Mutations in a minibinder designed against thymidylate kinase

Target, thymidylate kinase from Actinomycetes: MKNPEQTTATAPPAATAGRHHGPRAQALELRVLVDGVDMAGKSTLVRALVTELEARGVPAVRHRGMLAGLHPLQPLLRQLSSARQPDSWWTTTAYVVGGFLLDGLLVRLLPPRPRGRVIVQDGYGDRTVAFGMAGGPYLAAALALRWPRAFARFDLAVFLHASHEARAARLGQGRDHIDVRDERTVRDTAFTERFHAFHLHGMGRRHDRLVVLDSSLRSPADMAREIADLLLAEHTPSGRCPGSSSSTTATRRSEK

Starting binder, 93 residues: MPPRLLEVIKDDSPDAGYEPILALPDDDADDDDDDDRPSLIIYFIDLDTFDVDTRRVPVDASDGDVVLRVPDRERTVSAEDLRRAADQFRRYY

The predicted pose of the binder on its target:
């Protein structure tokens, strides 16, 4: 079986950024969000997913921070070293409004770079909103929950879960880089339940599809294979044939 | 162990008092029975008070509706919705 109209596919490839496979390359500019509970292995899963996608011939890149190709406030927000997880009303407002709301507006005009790749996002604003709700609730976070459409959306969002015992074991092993707020989510059960509820709720309302995976039960490579299967099955060209009934529209709530 | 797909059942009122049904594995670490009984963790959020109610429901044991409460509000999760979520969960076992 061959596609008879790949006739001009190999005009001289531009450097690494060149894509001469036309519609298929653009159909693969998908965005996947990987987030979840602390100590669940998000960064490991992100790396495994990039590796899996590239093994399938799908260019992918790990991304962190704001999605827009140019975000004028991002340098300032990066310099607020204590504000990755907002814990006051003004830091919550700065990150939610100045960071993620603005990013959602800008990304429509200034798409993420580089183009032609699946963006594998390591964390985004849903966590900031959830911390603002669990620690506050603060007004900017509450409004972000009420109006999820104002913010950038991902084609697939992954919430990475891990058992409380696995998370406590990772914390007890003295891992470097453990933030005090990460430690709180392991040791403060009431805060953790509020945080998880708001995090899941926000992610479920904002993104096209949310899946939950458990790193206590599965290897990163196995989870990455499933995420890649879900992402690519939803957006393969064969999925848009008349009888395919790809459930991309079936899993999205229309007017919300 | 197969992955679990979170069922997100939405009745998306922008007003307060409604949340999706969210299924997470119960992480009971002192599991004395080796049957690995899967459970659902279900949240109800009151968007007026920001209170959260959490229930852990064994998927094999529930035949009835589950009532979630935060202060003066309640949300009933039907047994059919619980079975639908549990079926997605079990498909990976």
């Amino acid at each position: 079986m061959k596609n008879p109209e790949q006739t001009t596919a190999t005009a001289p490839p531009a450097a690494t950024a060149g894509r001469h496979h036309g519609p298929r390359a653009q159909a693969l500019e998908l965005r996947v969000l990987v987030d979840g509970v602390d100590m669940a292995g998000k960064s490991t899963l992100v790396r495994a997913l990039v590796t899996e996608l590239e093994a399938r011939g799908v260019p992918a890149v790990r991304h962190r921070g704001m999605l827009a190709g140019l975000h004028p406030l991002q340098p300032l927000l990066r310099q607020l070293s204590s504000a990755r997880q907002p814990d006051s009303w003004w830091t919550t407002t700065a990150y939610v409004v100045g960071g993620f709301l603005l990013d959602g507006l800008l990304v429509r005009l200034l798409p993420p770079r580089p183009r032609g790749r699946v963006i594998v996002q390591d964390g985004y604003g849903d966590r900031t909103v959830a911390f603002g709700m669990a620690g506050g609730p603060y007004l900017a976070a509450a409004l972000a929950l009420r109006w999820p459409r104002a913010f950038a959306r991902f084609d697939l969002a992954v919430f990475l879960h891990a058992s409380h015992e696995a998370r406590a074991a990772r914390l007890g092993q003295g891992r470097d880089h453990i933030d005090v707020r990460d430690e709180r989510t392991v040791r403060d059960t009431a805060f953790t339940e509020r945080f998880h509820a708001f995090h899941l709720h926000g992610m479920g309302r904002r993104h096209d599809r949310l899946v939950v995976l458990d790193s206590s039960l599965r290897s990163p490579a196995d989870m990455a294979r499933e995420i890649a299967d879900l992402l690519l099955a939803e957006h393969t060209p064969s999925g848009r044939c008349p009888g395919s009934s790809s459930s991309t529209t079936a899993t999205r709530r229309s007017e919300k | 162990m197969p992955p679990r797909l979170l069922e997100v059942i939405k009745d998306d009122s922008p007003d307060a008092g409604y949340e999706p049904i969210l299924a997470l594995p119960d992480d009971d670490a002192d599991d004395d029975d080796d049957d690995d009984r899967p459970s659902l963790i279900i949240y109800f959020i009151d968007l007026d008070t920001f209170d959260v109610d959490t229930r852990r429901v064994p998927v094999d044991a529930s035949d009835g509706d589950v009532v979630l409460r935060v202060p003066d509000r309640e949300r009933t999760v039907s047994a059919e919705d619980l079975r639908r979520a549990a079926d997605q969960f079990r498909r990976y076992y």

The site centres on a target helix bearing Ala197, Phe198, Leu200 and His201, which the binder covers with strand residues including Leu22, Tyr43, Ile45 and Val52. To one side, binder Phe50 reaches target Met133 and Ala142. To the other, the binder's N-terminal loop meets the target strand from Leu210 to Val212. All structures and binding effects described here are computed, with no experimental measurement behind them.

Round 1 introduces I9Q and R56S into the binder, and the variant scores below the starting design. Binder Ile9 has no stable target contact, whereas Arg56 forms a salt bridge with target Glu193. Short, neutral serine cannot replace that pairing, a plausible cost, although the variant cannot be placed reliably on the target.

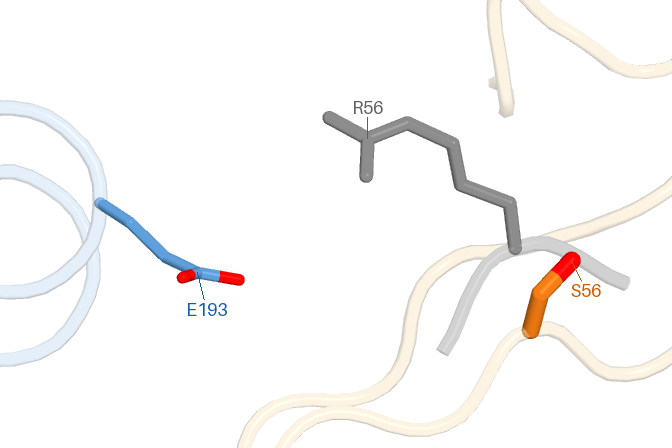
R56S beside target Glu193, with the old side chain in gray, the new one in orange and the target residue in blue. Dashes in these pictures mark polar contacts in a single prediction; the text counts only contacts that most of the models share.

In round 2, P3Q with T54E ranks lower than the starting design. Binder Pro3 rests against target Arg218, and Thr54 grazes target Glu193. The variant's binding geometry is uncertain, but glutamine may loosen the loop, and the new glutamate may repel Glu193.

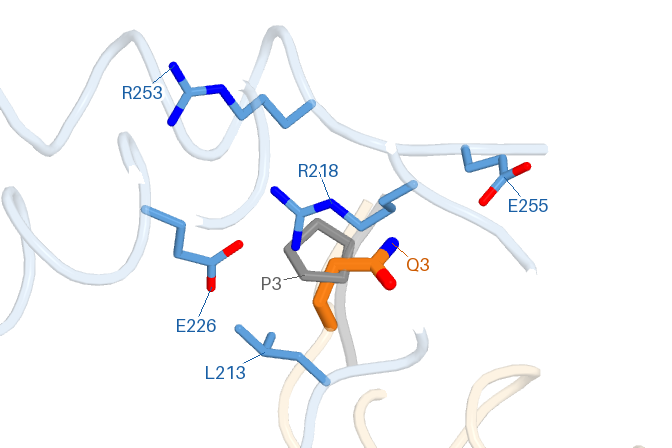
P3Q with target residues including Leu213, Arg218 and Glu226.

Round 3 tests D27P alone, which is predicted to stabilize the complex and gives the new running best. In this binder loop, Asp27 contacts target Ser163, while proline also reaches His161 and Ala162. The binder shifts, and its Asp28 gains contact with Ser163 and a hydrogen bond to the target His164 backbone, though its Leu5 and Val8 leave target Val211 and Leu210. Proline's ring may hold the loop in a shape that suits this surface.

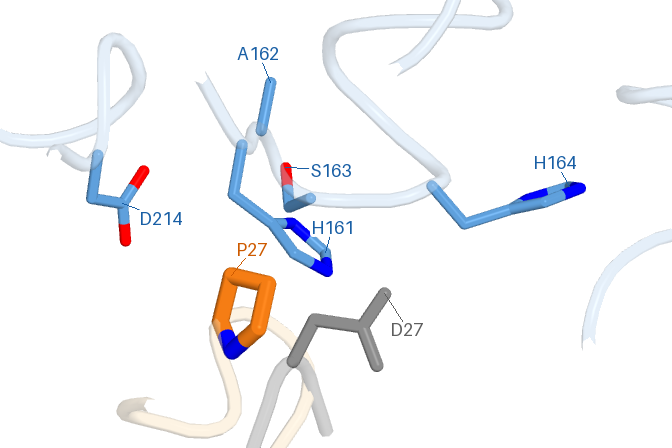
D27P with target His161, Ala162, Ser163 and His164.

Round 4 pairs Y18W with F50A and is expected to hurt. Neither aromatic at binder position 18 holds a target contact. Binder Phe50 lies against target Met133, Pro137, Ala142 and Phe198; alanine keeps only Pro137 and Phe198, plus the backbone hydrogen bond to target Arg194. Reduced nonpolar contact could matter, but the binder also moves, and the two mutations are not separated.

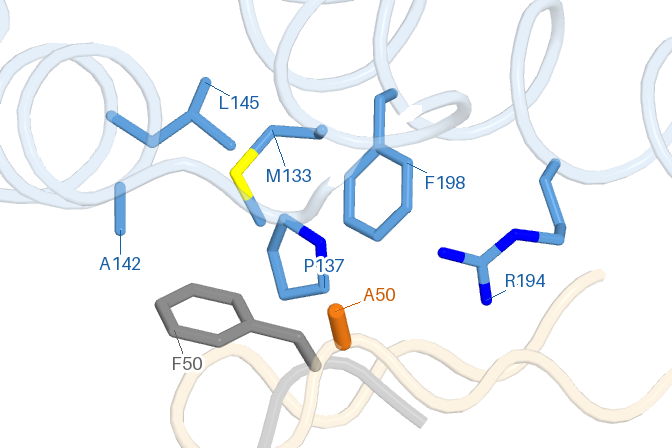
F50A among target Met133, Pro137, Ala142 and Phe198.

With L6V and L24W, round 5 scores far below the running best. Binder Leu6 only brushes target Leu210 and Val212, while Leu24 sits against target Leu200 and Val212. Tryptophan may be too bulky for that space, though there is no dependable model of the complex to confirm it.

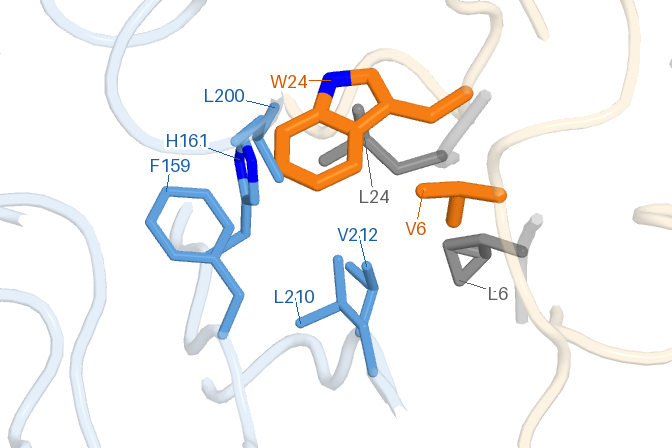
L24W and L6V with target His161, Leu200, Leu210 and Val212.

Y18A, in round 6, ranks about level with the running best and is not kept. Neither tyrosine nor alanine at this binder loop position engages the target consistently, so the ring appears dispensable in this arrangement. Elsewhere, binder Leu47 gains contact with target His201.

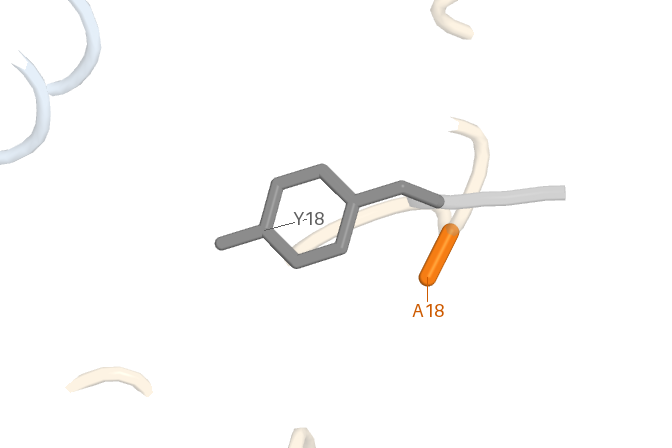
Y18A, with the old binder superimposed on the new pose and no target residue near enough to draw.

Round 7 combines R4M and T54N, which together are predicted to destabilize the complex greatly. Beforehand, binder Arg4 leans on target Leu230 and Thr54 just reaches target Glu193. The variant has no well-defined placement, and these modest contacts do not explain so large an effect.

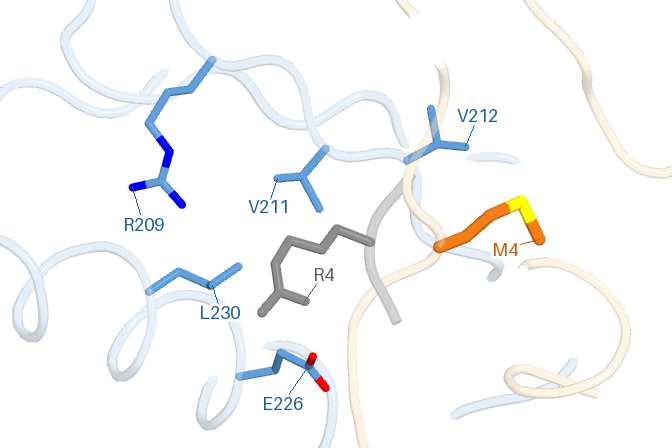
R4M with target Arg209, Val211, Glu226 and Leu230.

Round 8 brings L22I, L24M and L47V; the variant ranks higher, and all three are carried forward. Binder Ile22 retains leucine's contacts with target Leu200 and His201. On the same strand, Met24 exchanges target Leu200 and Val212 for His161. Binder Val47 loses the contact leucine made with target Leu145, and neighbouring Asp48 loses its salt bridge to target Arg146. Isoleucine's preference for strands and methionine's flexibility may contribute, but the contacts do not readily account for the gain.

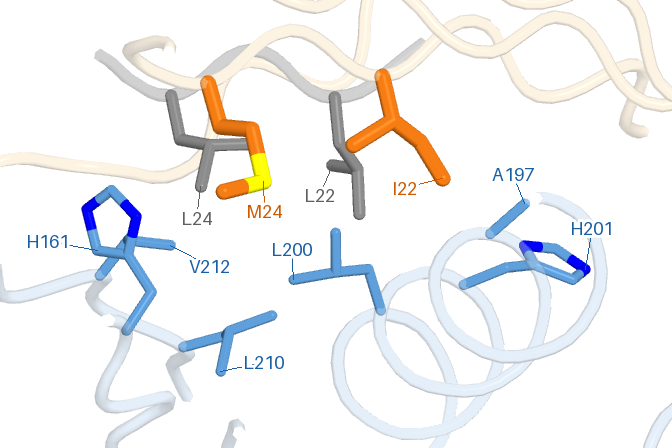
L24M and L22I with target His161, Leu200, His201 and Val212.

In round 9, M24P, A61D and Y93F are expected to hurt severely. In the running best, binder Met24 touches target His161, Tyr93 touches target Leu217, and Ala61 has no regular partner. The variant's position is unresolved. Proline lacks a backbone amide hydrogen and may disrupt the strand, although the other mutations could share responsibility.

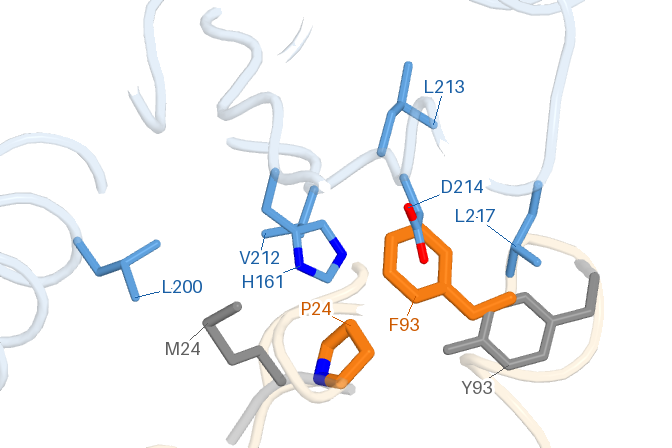
Y93F and M24P superimposed on the earlier pose, with target His161, Leu200, Val212 and Leu217.

P20S and F50A, in round 10, score above the running best and both stay. Binder Pro20 simply rests on target His201, whereas serine hydrogen-bonds to it. Binder Ala50 keeps target Pro137 and the backbone bond to Arg194, giving up Met133, Ala142 and Phe198. As the binder resettles, its Ala16 backbone bonds to target Arg205, its Val47 meets His201, and its Tyr18 leaves both. Since F50A also appears in the lower-ranked round 4, its effect may depend on context, or the serine bond may outweigh its cost.

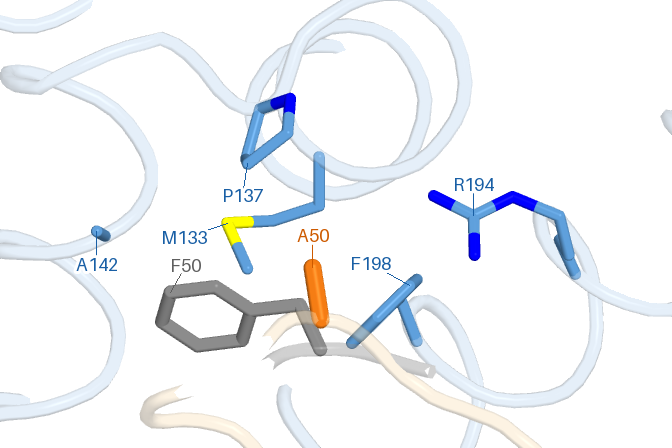
F50A with target Met133, Pro137, Ala142, Arg194 and Phe198.

Round 11 applies Y18A with R75L and ranks far lower. Binder Tyr18 now lies along target Arg146 and hydrogen-bonds to it, while alanine scarcely reaches it and the binder shifts. Binder position 75 has no persistent contact in either form. The contrast with round 6 suggests that tyrosine has acquired a role, though R75L may also affect the fold.

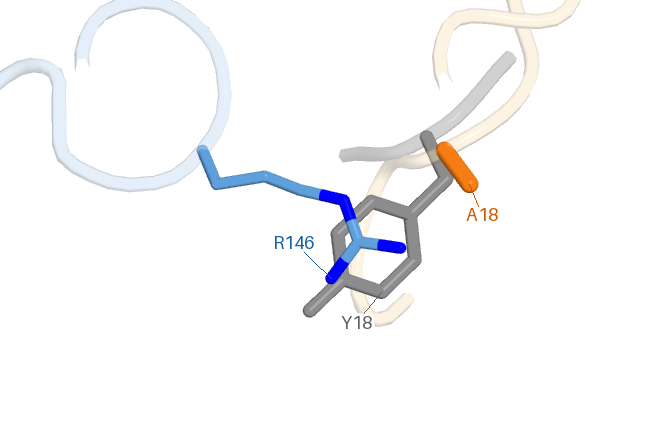
Y18A beside target Arg146.

For round 12, E19R, A50Y and D81V are predicted to be strongly destabilizing to the complex. Binder Tyr50 recovers target Met133, Ala142 and Phe198, and position 81 has no lasting contact before or after. However, the shifted binder loses the backbone bonds from positions 16 and 19 to target Arg205, along with the contacts of Tyr18 with target Arg146 and Val47 with target His201. Refilling the nonpolar patch apparently cannot offset the other changes.

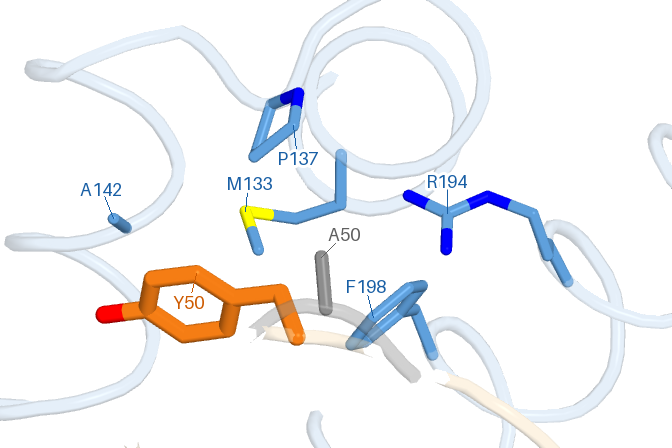
A50Y with target Met133, Pro137, Ala142 and Phe198.

Round 13 makes L6F and S62A, which are expected to help and join the running best. Binder Leu6 has no consistent contact at this stage, but Phe6 forms a main-chain hydrogen bond with the backbone of target Val212. With a shift in pose, binder Arg4 engages target Glu226 and Leu5 meets target Leu213. Position 62 shows no stable contact either way. Better seating of the N-terminal loop is the likely explanation, though neither mutation is tested alone.

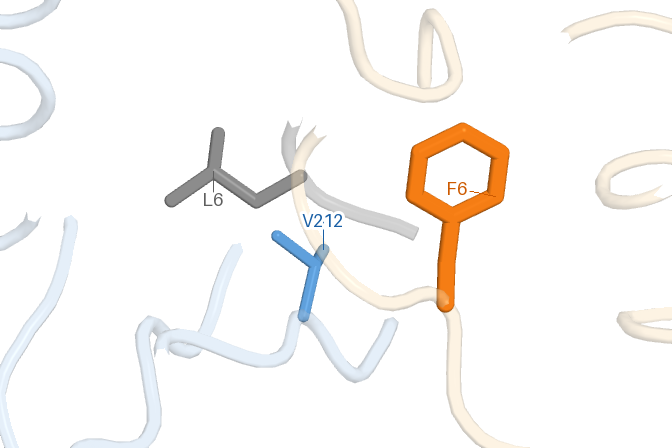
L6F beside target Val212, with the old binder superimposed on the new pose.

The round 14 variant, G17L with Y92L, scores below the running best. Binder Leu17 adds only a glancing touch on target Pro148 to glycine's faint contacts with Arg146 and Arg205. Binder Leu92 loses tyrosine's contact with target Leu213 and its hydrogen bond to the Asp214 backbone. Backbone bonds from binder Arg4 to target Glu226 and Ala16 to target Arg205 also disappear. Both the tyrosine hydroxyl and glycine's flexibility may matter.

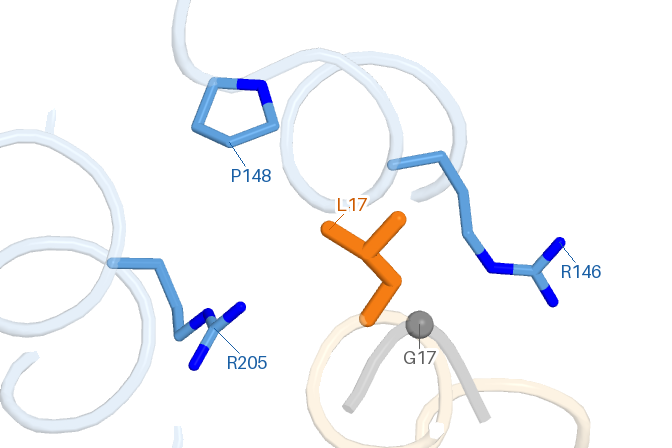
G17L with target Arg146, Pro148 and Arg205.

In round 15, P25E and Y93R rank lower. Binder Pro25 skims target His161 and Val212, and Tyr93 contacts target Leu217; neither replacement keeps a steady partner. The binder moves, and its Arg4 loses backbone bonds to target Arg218 and Glu226. Charged side chains may be poorly suited to these largely nonpolar contacts.

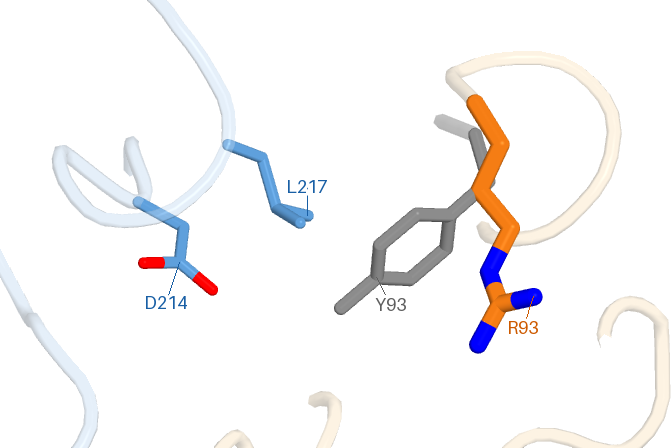
Y93R with target Asp214 and Leu217.

The best design overall comes from round 13. It carries L6F, P20S, L22I, L24M, D27P, L47V, F50A and S62A, ranks far higher than the start, and has a confidently predicted interface.

Final binder: MPPRLFEVIKDDSPDAGYESIIAMPDPDADDDDDDDRPSLIIYFIDVDTADVDTRRVPVDAADGDVVLRVPDRERTVSAEDLRRAADQFRRYY

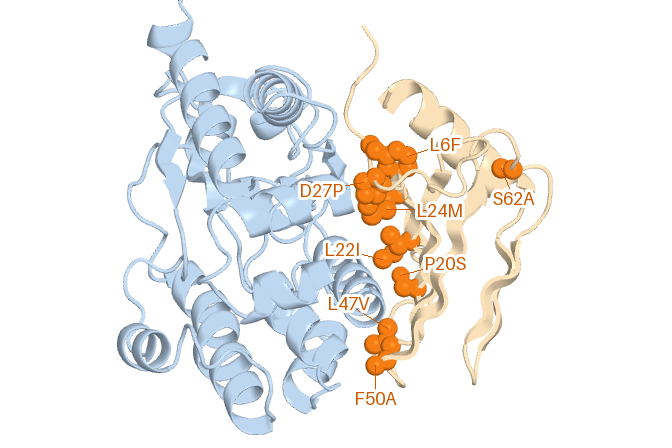
The final complex, with the target in pale blue, the binder in pale orange and side chains that differ from the start as orange spheres.

The predictions favor a hydrophobic binder face of Ile22, Tyr43, Ile45, Val47 and Val52 over the target helix around Ala197 to His201. Beside it, they favor a small hydrogen-bonding residue at binder position 20 for target His201, and flexible Met24 and rigid Pro27 near target His161. Alanine suffices at position 50 alongside Ser20. Binder Phe6 and Val8 pair through their backbones with target Val212 and Leu210, while tyrosines at 18, 92 and 93 meet target Arg146, Leu213 and Leu217. Salt bridges link binder Glu7, Asp48 and Arg56 to target Arg209, Arg146 and Glu193, respectively. On the evidence of combined mutations only, the predictions disfavor tryptophan or proline at 24, charges at 25 and 93, and replacing Arg4, Thr54, Arg56 or an engaged tyrosine.